How do you grip a surface where greasy side chains sit among charged ones and stretches of loop backbone? Nonpolar groups need close-fitting cover, while polar groups need partners to replace any water they lose. That is the problem posed by this site on a helix-turn-helix domain-containing protein from Oenococcus oeni, and the binder facing it is a helical minibinder of 87 residues.

The target sequence is: MNSLSETVISNIKKALKENNMSQAELGRRIHAARSTVTHWLDGTNGIRQDKLEEIAKVLHRDISWFFIDENEKHIKQQKLNHNQILLAMSLDSDATKEEVDEAIRYVKYMHAKRLESNEHTGEN

The starting binder is: SFRERLERFAAAAERLSEREKRRGVEEILRELGEGNPSWSEIVLAFEVVARAYRSLYLKTRGTAAGEFYLRKARFFREVARRLAEDQ

Predicted complex (target, then binder):
């Protein structure tokens, strides 16, 4: 498991390749020196939130995409079973009231379902 | 027991690396999905996860990674708070 910063760097490099864009071109579009981009992508310097927002716009990606590694992307794209849904919510959720409400409903539903299953006397 | 594992993770958190904290959070969330924890264990798990994300945030302040961790800490703290009120 990579650090979160390593995941962000890897995803920027992937999106650059997919957009056929060099690091120099990225720098021009976001008004950052080539050396600044180089030090972001070699891990020397952390990337500020506002700069990642600019990078995301230029590379045509939602900002959240940069925080999700390849394994986690597959989890989000698949129909999820019971045990994977909490993991998927942890990858995307923004702490809005609506997202918190959805998480609460899911937890209550699954807890009640487990209690119902434990009370059964036969196979289902 | 799951409660004991949660308490051990919480007690060790300051000494864990970023990788170890992230792995521990992933394991906790998986056990919530696969196991049959009591309501109090569910609330505790979300509280422990929120604290882990806040710890990750504090070490990464000023970066996009830090902002991501802060959002996750707030999300899980609010979920835990709401679930605790529903007991």
């Amino acid at each position: 498991m990579n650090s979160l910063s390593e995941t962000v760097i890897s995803n920027i490099k992937k999106a650059l390749k997919e957009n056929n864009m060099s690091q120099a071109e990225l720098g021009r579009r976001i008004h950052a020196a080539r050396s600044t981009v180089t030090h972001w992508l070699d891990g020397t310097n952390g990337i500020r939130q506002d700069k990642l927002e600019e990078i995301a716009k230029v590379l045509h990606r939602d900002i959240s995409w940069f925080f999700i590694d390849e394994n986690e992307k597959h989890i989000k794209q698949q129909k999820l079973n019971h045990n994977q849904i909490l993991l998927a919510m942890s990858l995307d959720s923004d702490a809005t009231k609506e997202e918190v409400d959805e998480a609460i409903r899911y937890v209550k539903y699954m807890h009640a379902k487990r209690l119902e299953s434990n009370e059964h006397t036969g196979e289902n | 027991s799951f409660r004991e594992r949660l308490e051990r993770f919480a007690a060790a958190a300051e000494r864990l690396s970023e990788r170890e904290k992230r792995r521990g959070v992933e394991e906790i969330l998986r056990e919530l999905g696969e196991g049959n924890p009591s309501w109090s264990e569910i609330v505790l798990a979300f509280e422990v996860v929120a604290r882990a994300y806040r710890s990750l945030y504090l070490k990464t302040r000023g970066t996009a990674a830090g902002e991501f961790y802060l959002r996750k800490a707030r999300f899980f703290r609010e979920v835990a708070r709401r679930l605790a009120e529903d007991q």

All structures here are computed, and every verdict on binding comes from a predicted score for the interface, not a measurement. Each variant carries substitutions in the template, meaning the best binder so far.

The first variant, p.Phe68Tyr, ranks about level with the starting design. Either ring, on binder helix 4, lies against target Leu4 and Phe67, and the added hydroxyl finds no hydrogen-bond partner on the target. Some packing is lost elsewhere, including binder Ile42 against target His111. The template stays as it is.

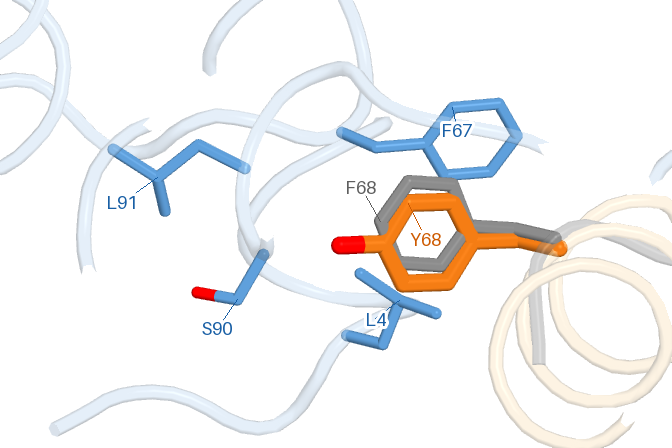
Close-up of p.Phe68Tyr with target Leu4 and Phe67, showing the old side chain in gray, the new one in orange and target residues in blue. Only one of the repeated predictions is pictured each time, with dashes for its possible hydrogen bonds; the text follows the consensus of the predictions, so the two can differ.

On helix 2, p.Arg22Asn is computed to be unfavorable. The arginine hydrogen-bonds to the backbone of target Asn2 and rests against target Leu4. A shorter side chain might not reach as well, but the variant cannot be placed reliably on the target, so that remains a guess.

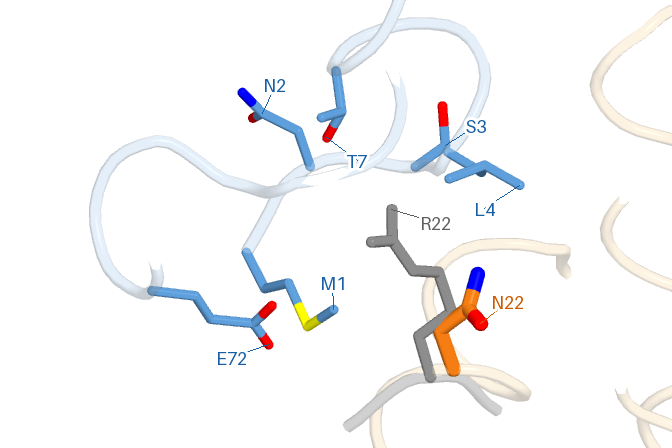
The p.Arg22Asn site, with target Asn2, Ser3 and Leu4.

Together, p.Ser55Ala, p.Ala65Val and p.Phe68Tyr rank higher. Binder position 55, on helix 3, has no lasting contact with the target in either form, and position 68 keeps its partners. On helix 4, binder Val65 touches target Ser5 as well as Leu4, although neighboring binder Ala64 leaves target Phe67. The branched valine may fill space that alanine leaves open, but this variant alone cannot assign credit. All three substitutions enter the template.

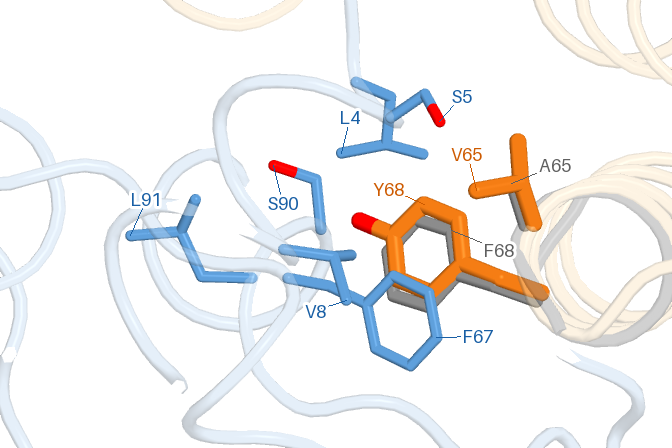
Substitutions p.Phe68Tyr and p.Ala65Val, with target Leu4, Ser5, Val8 and Phe67.

The reversal p.Val65Ala ranks far lower. Alanine still meets target Leu4 but no longer reaches Ser5, and binder Ile42 parts from target Val107. A new hydrogen bond from binder Arg22 to the backbone of target Ser3 evidently does not compensate. Because only one residue changes, we can infer that valine's extra bulk matters here.

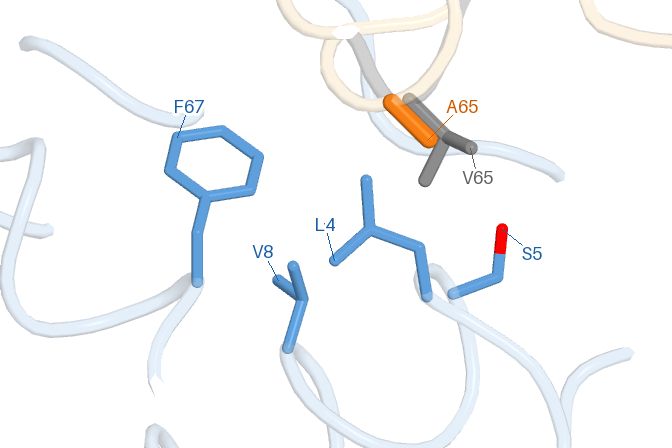
A view of p.Val65Ala beside target Leu4, Ser5 and Val8.

The combination of p.Phe46Thr, p.Glu78Met and p.Leu83Val is expected to hurt greatly. On helix 3, binder Phe46 covers target Val107, whereas threonine makes no stable contact. On helix 4, binder Leu83 lies against target Ile104 and Val107, while valine only grazes Lys108. Methionine simply keeps glutamate's contact with target Val100. The backbones of binder Leu32 and Gly33 also trade target Arg114 for other partners. Uncovering the nonpolar face of the target helix is a plausible cause.

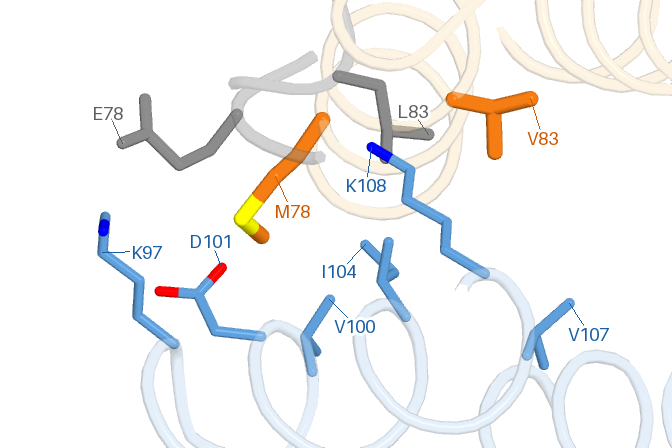
Substitutions p.Leu83Val and p.Glu78Met, with target Val100, Ile104, Val107 and Lys108.

A variant carrying p.Arg19Leu, p.Thr63Val and p.Tyr68Met is far inferior by the score. Binder Leu19, on helix 2, settles against target Met1 and Asn2, and binder Val63, in a loop, against target Gly46 and Ile47; both original residues only brush the target. Binder Met68 keeps the ring's partners and adds target Ser93. These contacts do not explain the drop, a reminder that more touching need not mean better predicted binding.

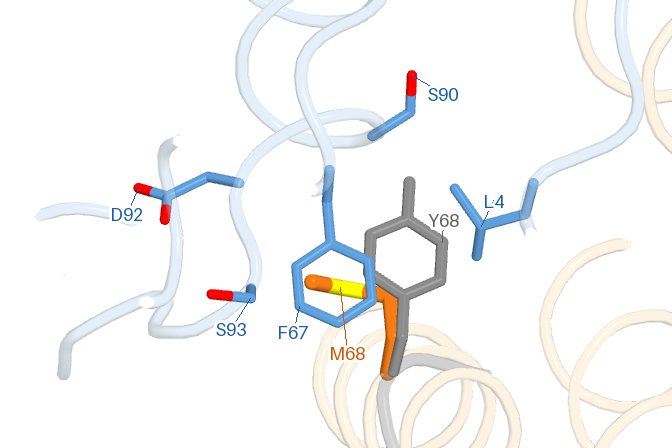
Close-up of p.Tyr68Met with target Leu4, Phe67 and Ser93.

With p.Asn36His, p.Phe75Tyr and p.Arg82Tyr, the design ranks much lower. In the template, binder loop residue Asn36 meets target Arg114 and Asn118. On helix 4, binder Phe75 nestles among target residues including Ala95, Val100 and Ala103, and binder Arg82 forms a salt bridge with target Asp101. In the variant the binder shifts: the histidine bonds to target Asp62, and both tyrosines end up by target Phe67. A hydroxyl in a nonpolar niche or the lost charge pair could each disfavor the old arrangement.

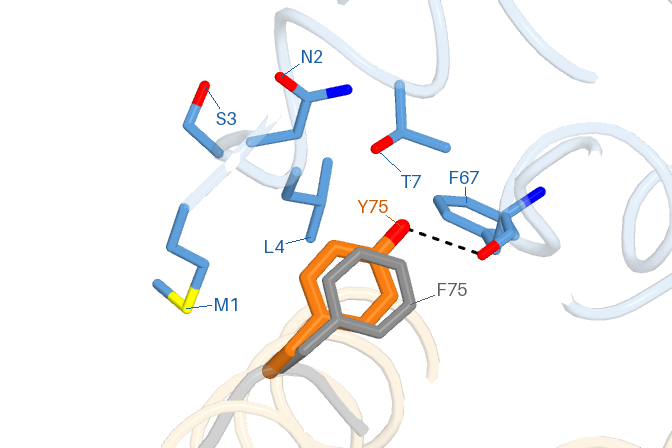
Substitution p.Phe75Tyr with target Ser3, Leu4, Thr7 and Phe67, the old binder laid onto the new pose.

Combining p.Ala52Ile, p.Val65Ala and p.Tyr68Phe is computed to be unfavorable. Binder position 52, on helix 3, makes no steady contact either way, and the ring at 68 keeps its partners. Alanine at 65 again gives up target Ser5. The penalty is milder than for that reversal alone, perhaps because binder Ala64 regains target Phe67.

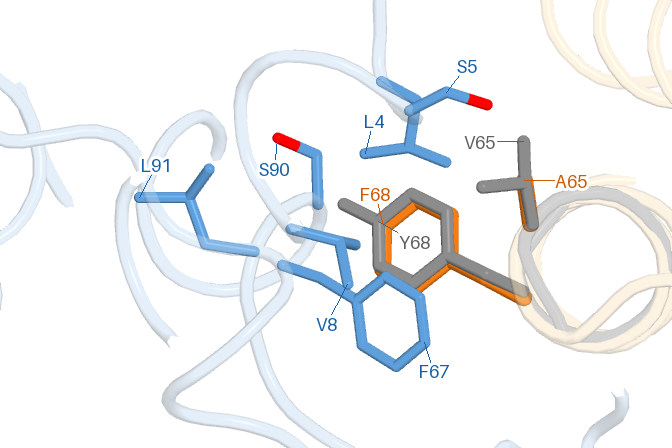
Substitutions p.Tyr68Phe and p.Val65Ala, with target Leu4, Ser5 and Phe67.

Near the end of helix 2, p.Leu32Ser ranks lower. Leucine lays its side chain on target Leu86 and hydrogen-bonds through its backbone to target Arg114. Serine keeps only a glancing contact with that arginine, and binder Asn36 loses its packing there too. Serine has the same backbone atoms, so the larger side chain probably helps hold this segment in position.

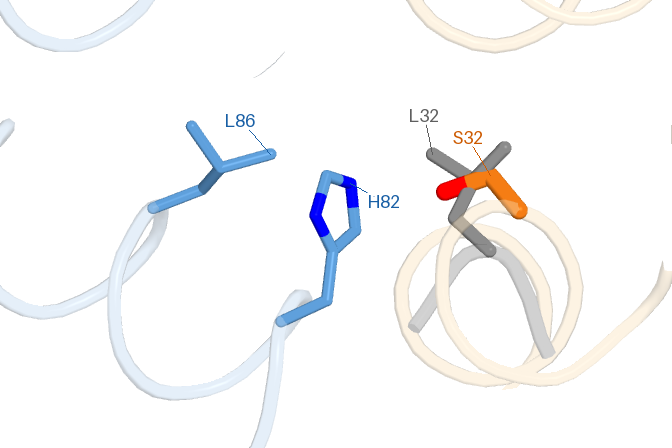
The p.Leu32Ser site, with target His82 and Leu86.

At the start of helix 4, p.Ala64Gly is expected to hurt. The backbone-to-backbone hydrogen bond with target Ile47 survives, but contact with target Leu52 disappears along with the methyl group. Glycine also tends to loosen helices, so both packing and flexibility may contribute.

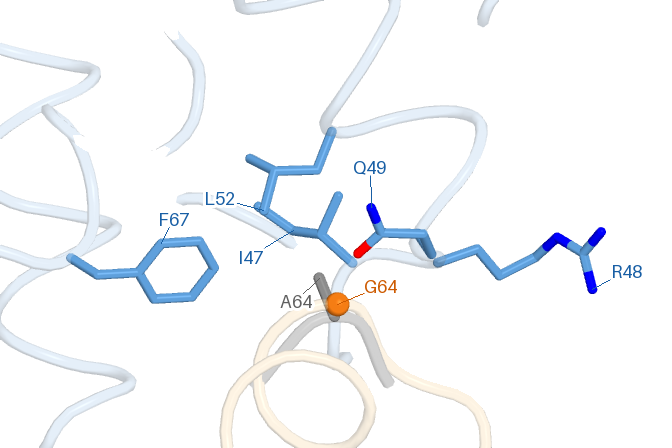
A view of p.Ala64Gly with target Ile47, Gln49 and Leu52.

Made on the current template, p.Arg22Asn is superior by the score. Arginine's bond to the backbone of target Asn2 and its packing on Leu4 give way to a hydrogen bond from asparagine to the backbone of target Leu4. Binder Glu18 releases that same residue's backbone and now bonds to target Ser3 and Ser5, including the Ser5 backbone. This polar network seems to outweigh lost packing, such as binder Leu32 on target Leu86. The same substitution ranks lower in the starting design, so its value apparently depends on the changes at binder positions 55, 65 and 68. Asn22 joins the template.

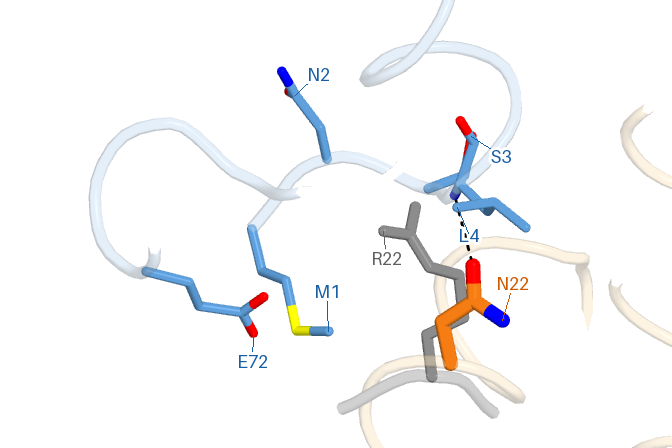
Close-up of p.Arg22Asn with target Met1, Asn2, Ser3 and Leu4.

The set p.Arg23Ala, p.Leu29Val and p.Asp86Pro is computed to be strongly unfavorable. On helix 2, binder position 23 loses target Met1, and position 29 moves from target Leu86 to Leu87. Near the end of helix 4, proline removes aspartate's salt bridge with target Lys108 and lacks the amide hydrogen used in helical bonding. Binder Glu18 also loses its bonds to the target serines. Any of these losses could matter.

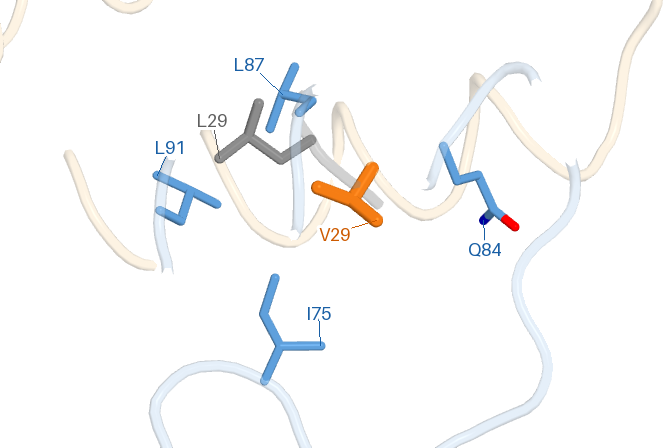
Substitution p.Leu29Val with target Ile75, Gln84, Leu87 and Leu91, the old binder laid onto the new pose.

On helix 4, p.Val79Leu ranks lower. Valine only skims target Val100, Ala103 and Ile104, while leucine sits firmly on the latter two. Elsewhere, however, binder Glu18 loses packing on target Ser5, and binder Leu29 on target Leu86. One reading is that extra bulk here nudges distant parts of the interface apart.

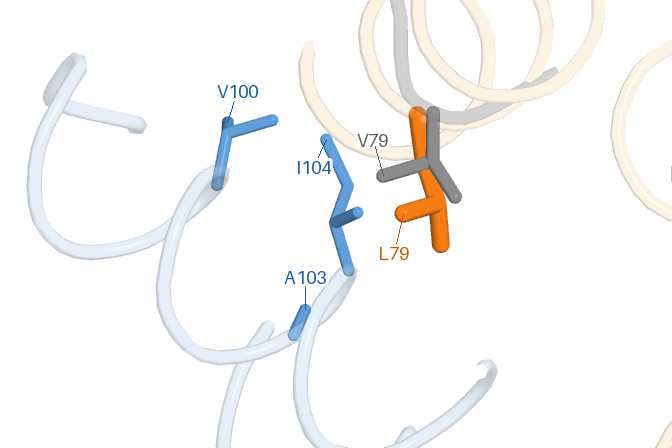
The p.Val79Leu site, with target Val100, Ala103 and Ile104.

Three helix 2 substitutions, p.Arg19Glu, p.Asn22Glu and p.Arg30Val, are together expected to hurt badly. In this template, binder Arg19 bonds to the backbone of target Met1 and pairs with target Glu6; glutamate hardly reaches Met1 and cannot form that salt bridge. Binder Glu22 retains the bond to target Leu4, and binder Val30 merely brushes target Lys79. Part of the binder's Glu18 network comes undone. Crowding negative charge near an acidic target residue is a likely problem.

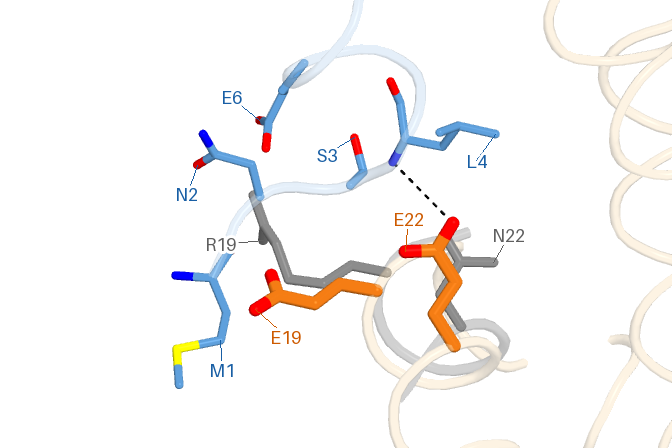
Substitutions p.Arg19Glu and p.Asn22Glu, with target Met1, Ser3, Leu4 and Glu6.

Taken alone, p.Asn22His is inferior by the score. The ring leans on target Met1 in place of bonding to the Leu4 backbone. Binder Glu18 returns to that backbone and abandons target Ser5. This supports the idea that asparagine helps partly by leaving its neighbor free to engage the serine.

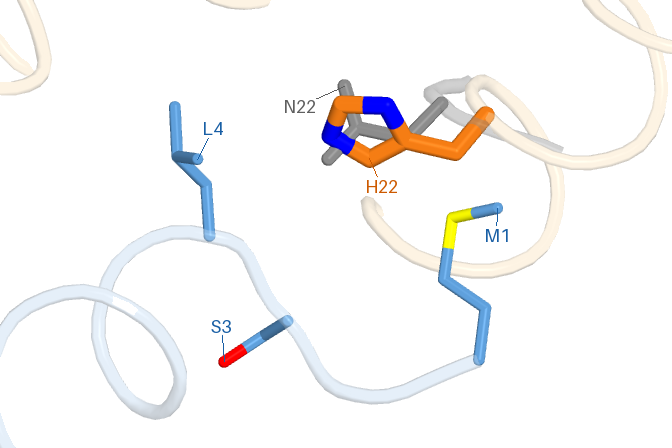
A view of p.Asn22His with target Met1, Ser3 and Leu4.

Introducing p.Leu32Trp, p.Gly35Trp and p.Phe75Trp makes the design rank far lower. In the template, the backbones of binder Leu32 and loop residue Gly35 hold target Arg114, while binder Phe75 fits among target Met89, Ala95, Val100 and Ala103. Bulky indoles may be too much for these places, but no trustworthy model of the complex emerges to test that idea.

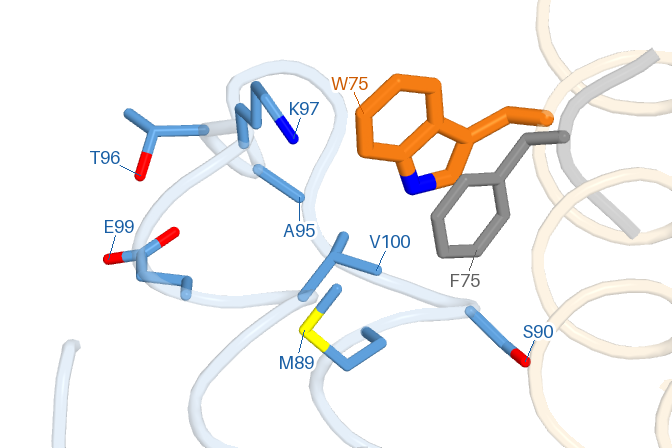
Close-up of p.Phe75Trp with target Met89, Ala95 and Val100.

The variant with p.Arg19Glu, p.Arg54Glu and p.Ala64Pro is computed to be highly unfavorable. It again reverses the charge facing target Glu6, while binder Arg54, on helix 3, has no regular target partner to lose. Binder Ala64 touches target Gln49 and Leu52 and shares a backbone hydrogen bond with Ile47, which proline's ring could disrupt. The variant's placement is too uncertain to confirm either explanation.

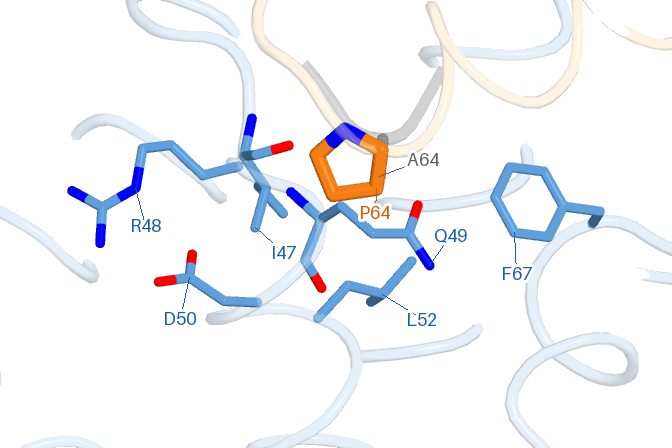
Substitution p.Ala64Pro with target Ile47, Gln49 and Leu52, the variant laid onto the earlier design's pose.

The best design overall is the template carrying p.Arg22Asn, p.Ser55Ala, p.Ala65Val and p.Phe68Tyr. It ranks far higher than the start, and its interface is predicted with confidence.

Its sequence is: SFRERLERFAAAAERLSEREKNRGVEEILRELGEGNPSWSEIVLAFEVVARAYRALYLKTRGTAVGEYYLRKARFFREVARRLAEDQ

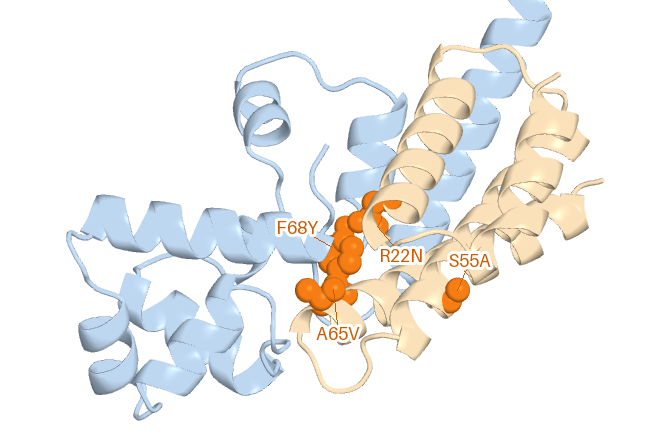
The whole final complex, with the target in pale blue, the binder in pale orange and side chains that differ from the start as orange spheres.

At the target's amino terminus, the predictions favor polar partners beside a nonpolar cover. Binder Glu18 engages target Ser3 and Ser5, binder Arg19 supplies a positive charge for target Glu6, and the short amide of binder Asn22 bonds to the target Leu4 backbone, a benefit seen only with the other retained substitutions present. That leucine's side chain is covered by binder Val65, Tyr68 and Tyr69. The case for the branched valine is strong, whereas phenylalanine and tyrosine at 68 rank alike when compared directly, and binder Ala55 is never tested alone. Nearby, alanine at binder position 64 offers a backbone bond to target Ile47 and a methyl group for Leu52.

Along the target's last helix, the favored design presents nonpolar Trp39, Ile42, Phe46, Phe75 and Leu83, with its Arg82 and Asp86 pairing with target Asp101 and Lys108. Support for these comes from modelled contacts and, for some, combined substitutions, so their individual worth is less certain. Single substitutions favor valine over leucine at binder position 79, and leucine over serine at 32, in the segment whose backbone holds target Arg114. The predictions argue against trimming the nonpolar contacts, adding bulk merely to touch more surface, placing more acids near target Glu6, giving up the salt bridges, or putting glycine or proline at binder position 64.